Mutations in a minibinder against an MmcQ/YjbR family protein

The surface this binder covers has two parts. Along the target's helices lies a hydrophobic patch bordered by charged and polar side chains, and near its C terminus runs a loop that offers exposed backbone, an isoleucine and a tyrosine. The target is an MmcQ/YjbR family DNA-binding protein from Pseudomonadota, and the binder is a 64-residue helical minibinder.

Target sequence: MTGGGRYPPVMLTPDDVRRIALGQPEAYEADHHGMPSFRVGKKIFCTIHQDQPRAMLKLDPEDQRNLCEADPGVIEAVAGYWGANGSTFVWFEKVEAGRFADLMWMAWAQVAPKRLVALASTRIYKGG

Starting binder: MSAEFEEFKEIVKRWARERKGASEKIAEELSRELDRMVRKGEDWRELTLLELPRLYYRVVRKAR

In silico complex, binder last:
Amino acid sequence: MTGGGRYPPVMLTPDDVRRIALGQPEAYEADHHGMPSFRVGKKIFCTIHQDQPRAMLKLDPEDQRNLCEADPGVIEAVAGYWGANGSTFVWFEKVEAGRFADLMWMAWAQVAPKRLVALASTRIYKGG
Amino acid sequence: MSAEFEEFKEIVKRWARERKGASEKIAEELSRELDRMVRKGEDWRELTLLELPRLYYRVVRKAR
Repeated sequence: MTGGGRYPPVMLTPDDVRRIALGQPEAYEADHHGMPSFRVGKKIFCTIHQDQPRAMLKLDPEDQRNLCEADPGVIEAVAGYWGANGSTFVWFEKVEAGRFADLMWMAWAQVAPKRLVALASTRIYKGG
Repeated sequence: MSAEFEEFKEIVKRWARERKGASEKIAEELSRELDRMVRKGEDWRELTLLELPRLYYRVVRKAR
């Protein structure tokens, strides 16, 4: 059998995306024009698109640029004004789960109140 | 460069090497990014786990 994968061995589903989004501190789900949206402090960091296997993540524009250049066709800016302000499509079936969780955490941190970001952050070096 | 900073860079490089699609080129470029940050006066002890993916994807861009 020659069923070589073009995607990760285990592809993310919309339910996986929901679980990862709701795993963020104080995240909650609300409807956004018929799409599931995930928010912290009333700000959206993720929506799940119903018509295609993609999510929108609100990312810092520099992070967005770096990701889009690193992973073209998998990560792309939303067209126009929204993309210029950090709205980013991620084709989650093409992204390994750990990488997608990184992206979700970055999106959450972009919009979360600073006190929550500080509480969620752990220093890398514990040196003594 | 302090012995503690060298240890810190090895921790970060190890983290980078564990990523899917990782390469030694990316790990070394991440180490150089940390050197640049410290030369600019940033306090490496204050870097958090939240910042690792951001640094990683900045560096991955350069490798593509």

At the start, the binder's third helix lies across target Trp105, Met106 and their neighbors, while its first helix and the loop before the third meet target residues 121 to 125. Every mutation is in the binder, and each mutant is compared with the parent sequence, the best design up to that point. All structures and outcomes here are computed, and none has been confirmed by experiment.

What does Leu47Met do in the loop before the third helix?

Prediction: The mutant is predicted to bind more tightly and becomes the parent sequence. Both residues make the same backbone hydrogen bond with target Ile124. Elsewhere, binder Arg58 comes to rest against target Asn66, and binder Arg64 loses a hydrogen bond to the backbone of target Ala70. These shifts do not clearly explain the gain.

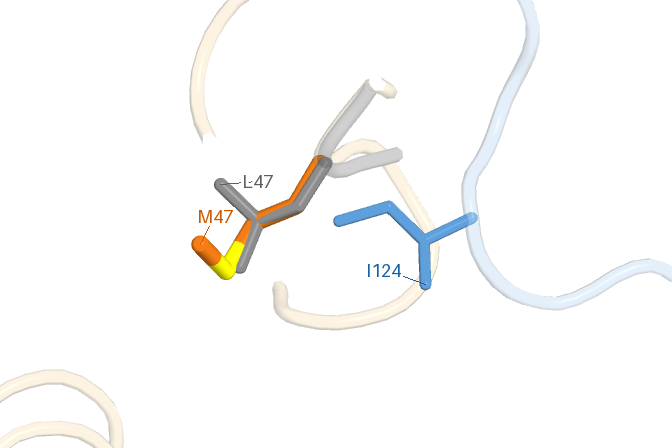
Leu47Met beside target Ile124, with the old side chain in gray, the new one in orange and the target in blue. Dashes in these pictures mark polar contacts in a single prediction; the text counts only contacts that most of the models share.

How do Ile11Glu, Glu42Leu and Leu49Thr fare together?

Prediction: Predicted affinity falls, and the parent sequence stays. Binder Ile11 lies against target Tyr125, whereas Glu11 only grazes target Ile124. Binder Thr49 keeps the backbone pairing with target Thr122 and adds a hydrogen bond there, but gives up leucine's packing against target Thr122 and Ile124. Position 42 has no lasting contact in either form. Lost hydrophobic contact may be the cost, though no single mutation can be blamed.

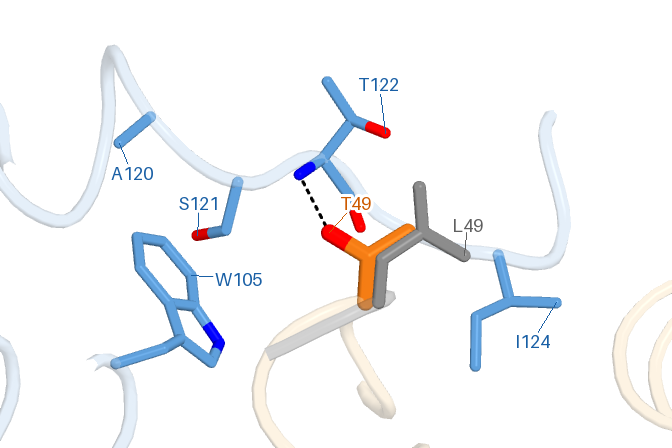
Leu49Thr near target Ser121, Thr122 and Ile124.

What if Leu49Thr comes with Pro53Leu and Arg58Lys?

Prediction: Predicted affinity rises, and all three join Met47 in the parent sequence. Binder Thr49 trades leucine's packing for a hydrogen bond to target Ser121, keeping its backbone bond to target Thr122. Leu53 meets target Asp102, Trp105 and Met106, as proline does, and Lys58 takes arginine's place against target Asn66.

Nearby, binder Thr48 gains a hydrogen bond to target Ser121, while binder Met47 and Leu50 settle against target Ile124 and Met106, respectively. Leucine may fill the hydrophobic patch better than proline while making a more regular helix, but the credit belongs to the set.

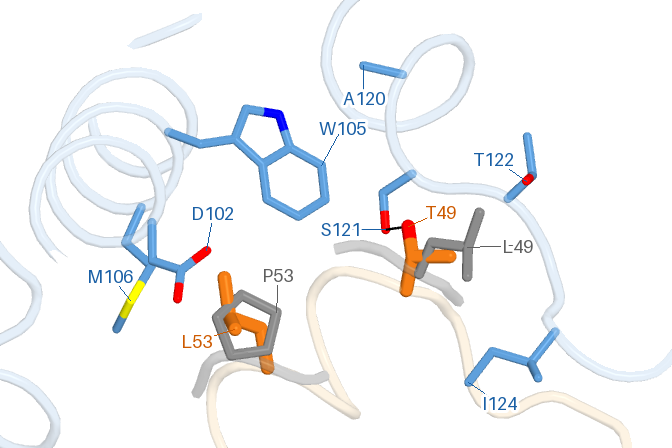
Leu49Thr and Pro53Leu with target Asp102, Trp105, Met106, Ser121 and Thr122.

What does Ile11Glu do by itself?

Prediction: It is predicted to be tolerated, but without a gain it is not kept. Position 11 loses its contact with target Tyr125, as does binder Glu7, while binder Glu4 and Arg45 form new interactions with that ring. The tyrosine seems able to accept different partners.

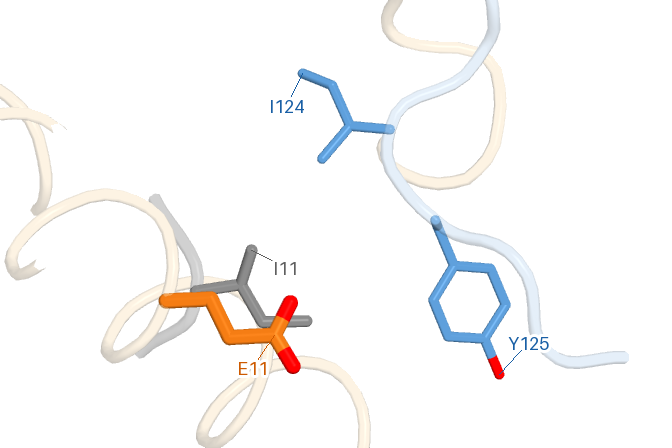
Ile11Glu near target Ile124 and Tyr125.

What follows from Arg61Ala, late in the third helix?

Prediction: Predicted affinity is essentially unchanged, and the parent sequence stands. Binder Arg61 makes a salt bridge with target Glu69 and a hydrogen bond to target Asn66, whereas alanine simply touches Asn66. The arginine also sits near the positive charge of target Arg65, so relief from repulsion may offset the lost bonds.

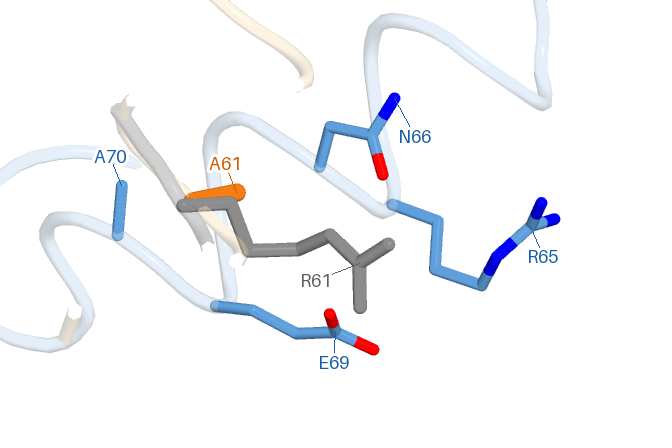
Arg61Ala with target Arg65, Asn66, Glu69 and Ala70.

How does the first helix respond to Glu7Asp?

Prediction: Predicted binding stays about level, so Glu7 remains. The glutamate lies against target Tyr125 and hydrogen bonds to it, while the shorter aspartate makes no consistent contact. That interaction appears to contribute little.

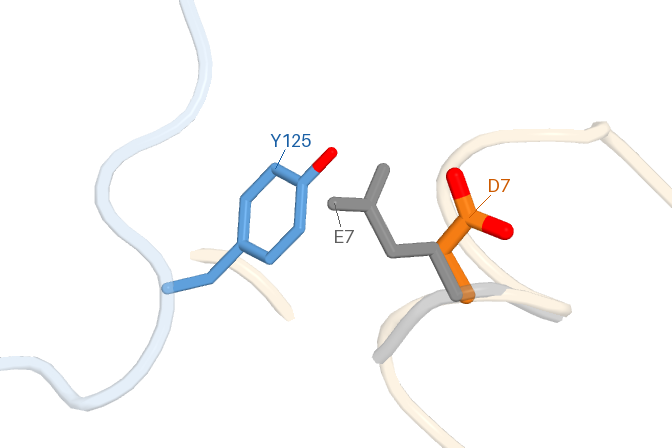
Glu7Asp beside target Tyr125.

What is the effect of Arg54Asn?

Prediction: Predicted affinity decreases sharply, and the mutation is dropped. Binder Arg54 forms salt bridges with target Asp60 and Asp63, but asparagine only brushes target Asp63 and Met106. Binder Leu50 also loses its contact with that methionine. A short, neutral side chain probably lacks both the reach and the charge to engage this acidic pair.

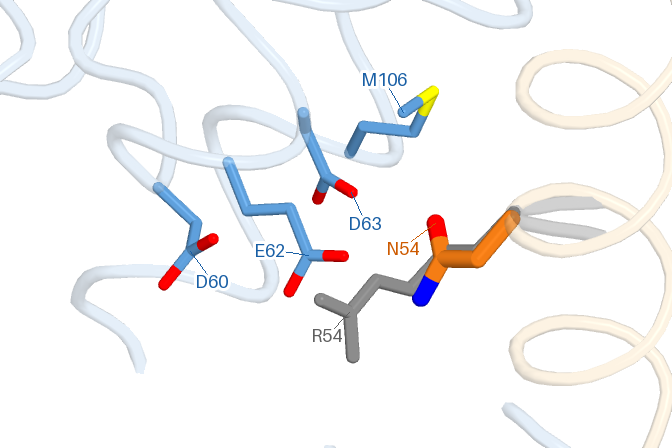
Arg54Asn with target Asp60, Glu62, Asp63 and Met106.

What comes of combining Phe8Thr, Lys58Asn and Arg61His?

Prediction: This mutant is predicted to bind more weakly and is set aside. Binder Phe8 presses against target Ile124 and Tyr125, which threonine scarcely reaches, and binder Glu7 and Ile11 lose that tyrosine too. Asn58 hydrogen bonds to target Asn66 in place of lysine's packing, and His61 replaces the salt bridge to target Glu69 with a hydrogen bond. Since position 61 accepts alanine, losing the aromatic ring at position 8 is a plausible cause, although it is not isolated.

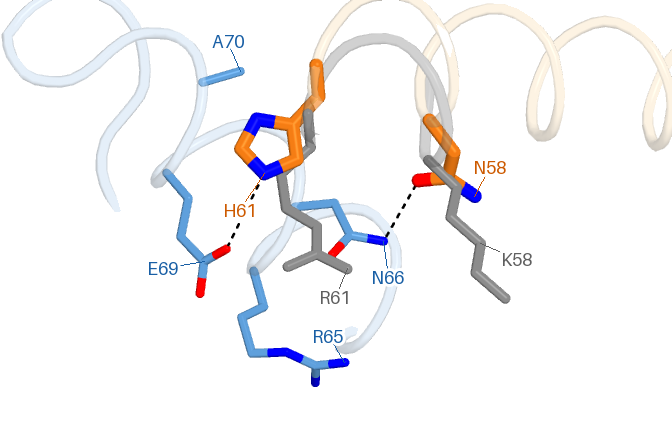
Arg61His and Lys58Asn with target Arg65, Asn66, Glu69 and Ala70.

What about Phe5Tyr, Lys20Pro and Trp44Phe?

Prediction: The combination is predicted to be tolerated, and the parent sequence is retained. Position 5 has no regular target contact with either ring, and binder Phe44 rests on target Tyr125 as tryptophan does. Pro20 stays against target Glu96 but cannot make lysine's salt bridge. The preserved packing may be why so little changes.

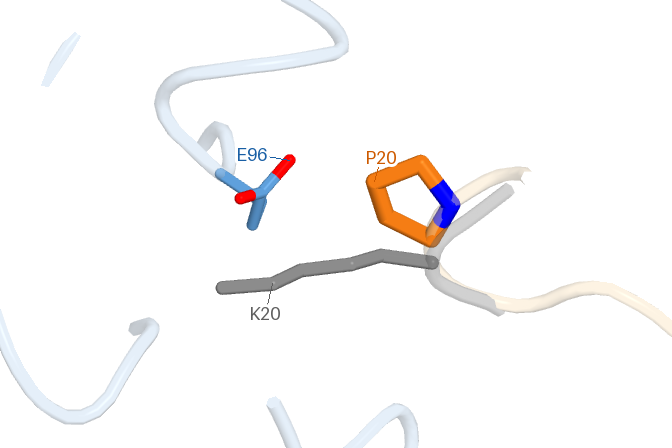
Lys20Pro beside target Glu96.

And Lys20Pro alone?

Prediction: Predicted affinity holds steady, and Lys20 stays. Again the salt bridge to target Glu96 disappears while the contact survives, which suggests that this charge pair is dispensable. Exposed salt bridges often add little, because water solvates the separated charges well.

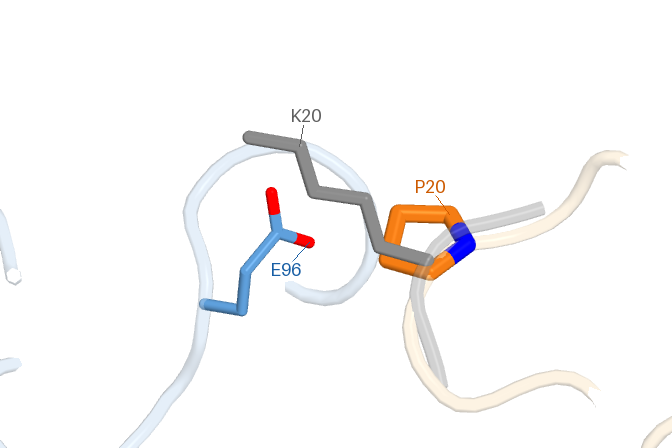
Lys20Pro as a single mutation, with target Glu96.

How does a mutant with Arg45Gln, Arg54His and Arg61Ala compare?

Prediction: Predicted binding is weaker, so none is carried forward. Binder Gln45 gains a backbone hydrogen bond to target Arg123, which Arg45 only skims, and Ala61 again retains just a contact with target Asn66. His54 touches target Met106 and hydrogen bonds to target Asp63, but the salt bridges to the aspartates are gone. Given the earlier single mutants, the lost charge at position 54 is the likeliest cause.

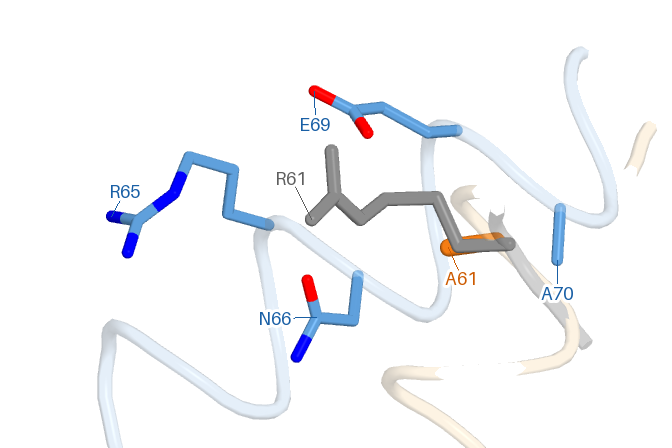
Arg61Ala, one mutation of this set, with target Arg65, Asn66, Glu69 and Ala70.

What happens with Met47Gln?

Prediction: There is no appreciable change in predicted affinity, and Met47 is retained. Glutamine keeps both the backbone hydrogen bond and the packing with target Ile124. A flexible side chain of similar length apparently serves here even when it is polar.

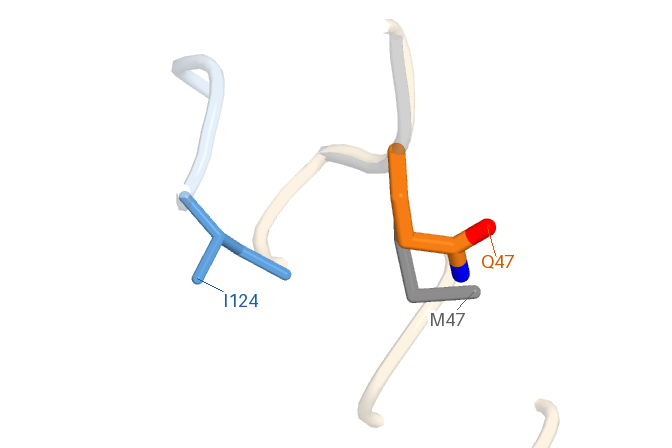
Met47Gln beside target Ile124.

Where does Ile11Trp leave the design?

Prediction: The mutant is predicted to bind about as tightly as the parent sequence, which stays. Tryptophan leans on target Ile124 instead of Tyr125. Binder Glu7 and Phe8 lose the tyrosine, while binder Glu4 and Arg45 gain interactions with it. As with Ile11Glu, this edge of the interface seems to rearrange at little cost.

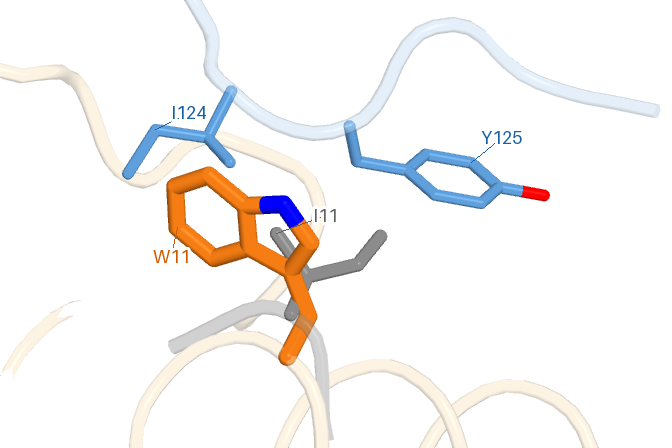
Ile11Trp near target Ile124 and Tyr125.

What does Arg19His do?

Prediction: Predicted binding is much the same, and the mutation is not adopted. Binder Arg19 forms a salt bridge with target Asp102, while histidine has no persistent target contact. Binder Lys20 moves off target Glu96 and pairs with Asp102, which may compensate.

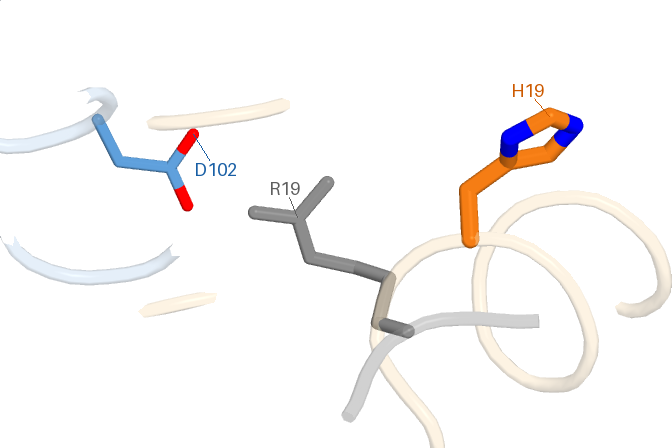
Arg19His near target Asp102.

What results from Met47Leu, Leu50Arg and Leu53Phe together?

Prediction: The set is predicted to be severely damaging and is discarded. In the parent sequence, binder Met47 lies along target Ile124, and Leu50 and Leu53 cover target Trp105 and Met106. The mutant cannot be placed reliably on the target, so its contacts are unknown. A charge and a bulky ring may both fit the hydrophobic patch poorly, but their effects cannot be separated.

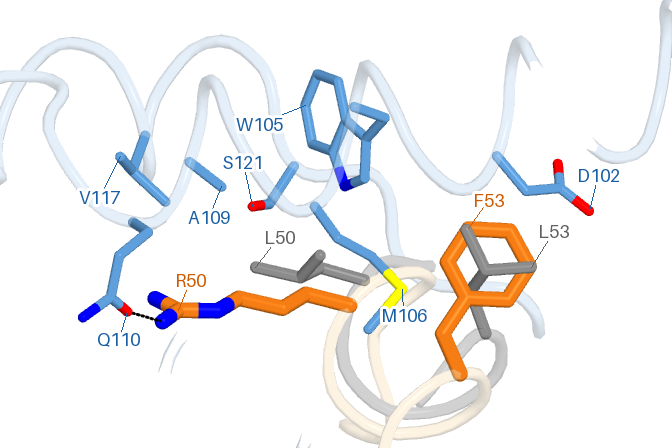
Leu50Arg and Leu53Phe with target Asp102, Trp105, Met106 and Ala109.

How does Leu53Ala fare?

Prediction: Predicted affinity falls steeply, so Leu53 stays. Leucine spans target Asp102, Trp105 and Met106, whereas alanine makes only glancing contact with Trp105. Binder Arg54 gains contact with target Met106, evidently without making up the loss. A methyl group is probably too small to cover this patch.

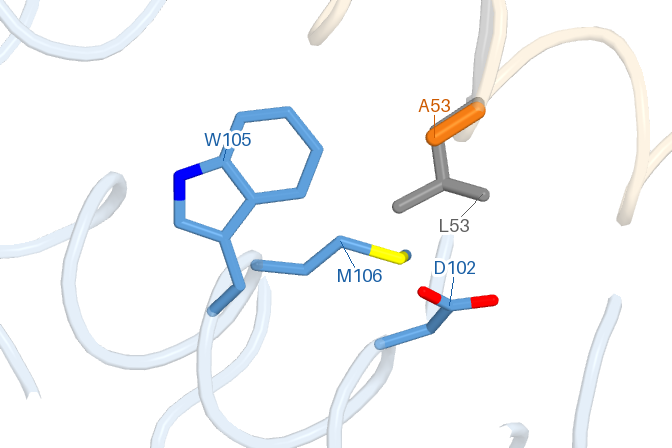
Leu53Ala with target Asp102, Trp105 and Met106.

What is the result of Leu50Phe?

Prediction: Predicted affinity decreases, and leucine is kept. Phenylalanine meets the same target residues, Trp105, Met106 and Ala109, and preserves the backbone hydrogen bond to target Ser121. Farther along, binder Tyr57 loses contact with target Arg99. The local contacts do not explain the result, though the larger ring may nudge the helix out of position.

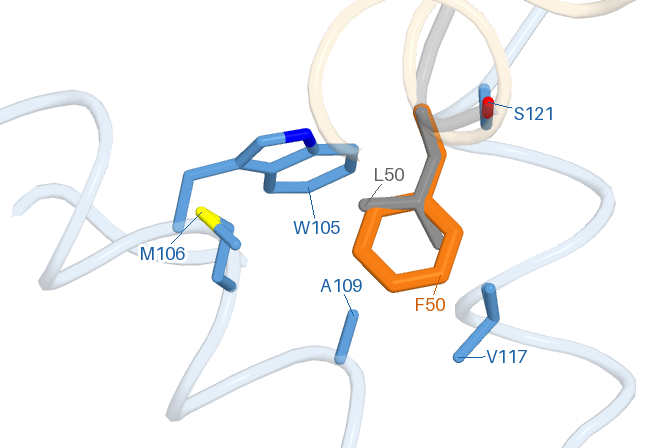
Leu50Phe with target Trp105, Met106, Ala109 and Ser121.

And Leu50Pro at the same position?

Prediction: This mutant is predicted to bind far more weakly and is rejected. Proline touches target Trp105 and Ser121 but loses target Met106 and Ala109, along with the backbone hydrogen bond to Ser121. Binder Thr48 and Thr49 also lose their bonds to that serine, and binder Met47 no longer packs against target Ile124. Proline has no backbone NH and less reach than leucine, so it probably disrupts both the polar network and the hydrophobic fit.

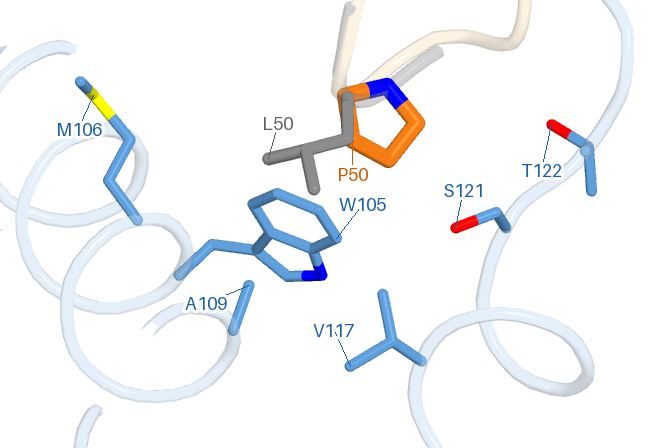
Leu50Pro with target Trp105, Met106, Ala109, Ser121 and Thr122.

What does Glu46Gly do?

Prediction: It is predicted to be tolerated, with no gain to carry forward. Binder Glu46 forms a salt bridge with target Arg123, which glycine hardly contacts. This charge pair, too, appears to add little.

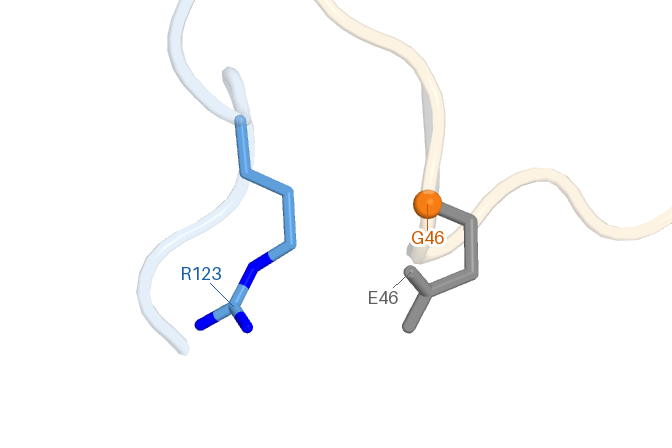
Glu46Gly beside target Arg123.

The best design overall carries Leu47Met, Leu49Thr, Pro53Leu and Arg58Lys, and it is predicted to bind far more tightly than the starting binder, with a confidently modelled interface.

Final binder: MSAEFEEFKEIVKRWARERKGASEKIAEELSRELDRMVRKGEDWREMTTLELLRLYYKVVRKAR

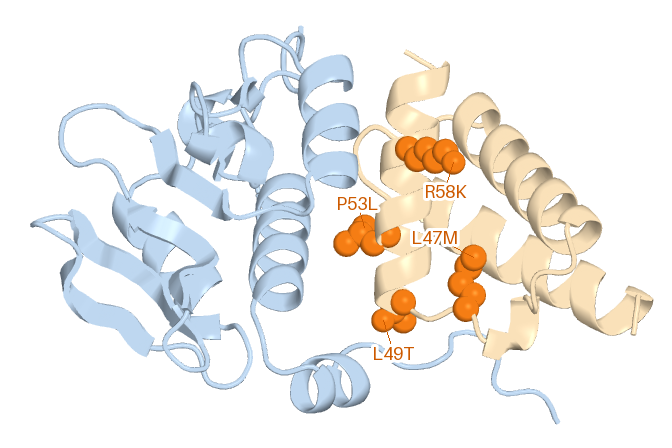
The final complex, with the target in pale blue, the binder in pale orange and the side chains that differ from the start as orange spheres.

For this target, the predictions favor an interface carried by binder positions 50, 53 and 54. Leucines at 50 and 53 cover the hydrophobic patch around target Trp105 and Met106, and a long, positive arginine at 54 reaches target Asp60 and Asp63. Beside this core, the favored design pairs the backbone of binder residues 47 and 49 with target Ile124 and Thr122, and its threonines at 48 and 49 hydrogen bond to target Ser121. Methionine or glutamine suits position 47, and an aromatic residue at 8 may be worth keeping, though that evidence comes from a combined mutant.

The predictions leave more freedom at binder positions 7, 11, 19, 20, 46 and 61, where individual contacts can go with little effect. They argue against shrinking residue 53 to alanine, replacing Arg54 with a shorter, neutral side chain, and putting proline, phenylalanine or, less certainly, a charged residue at position 50.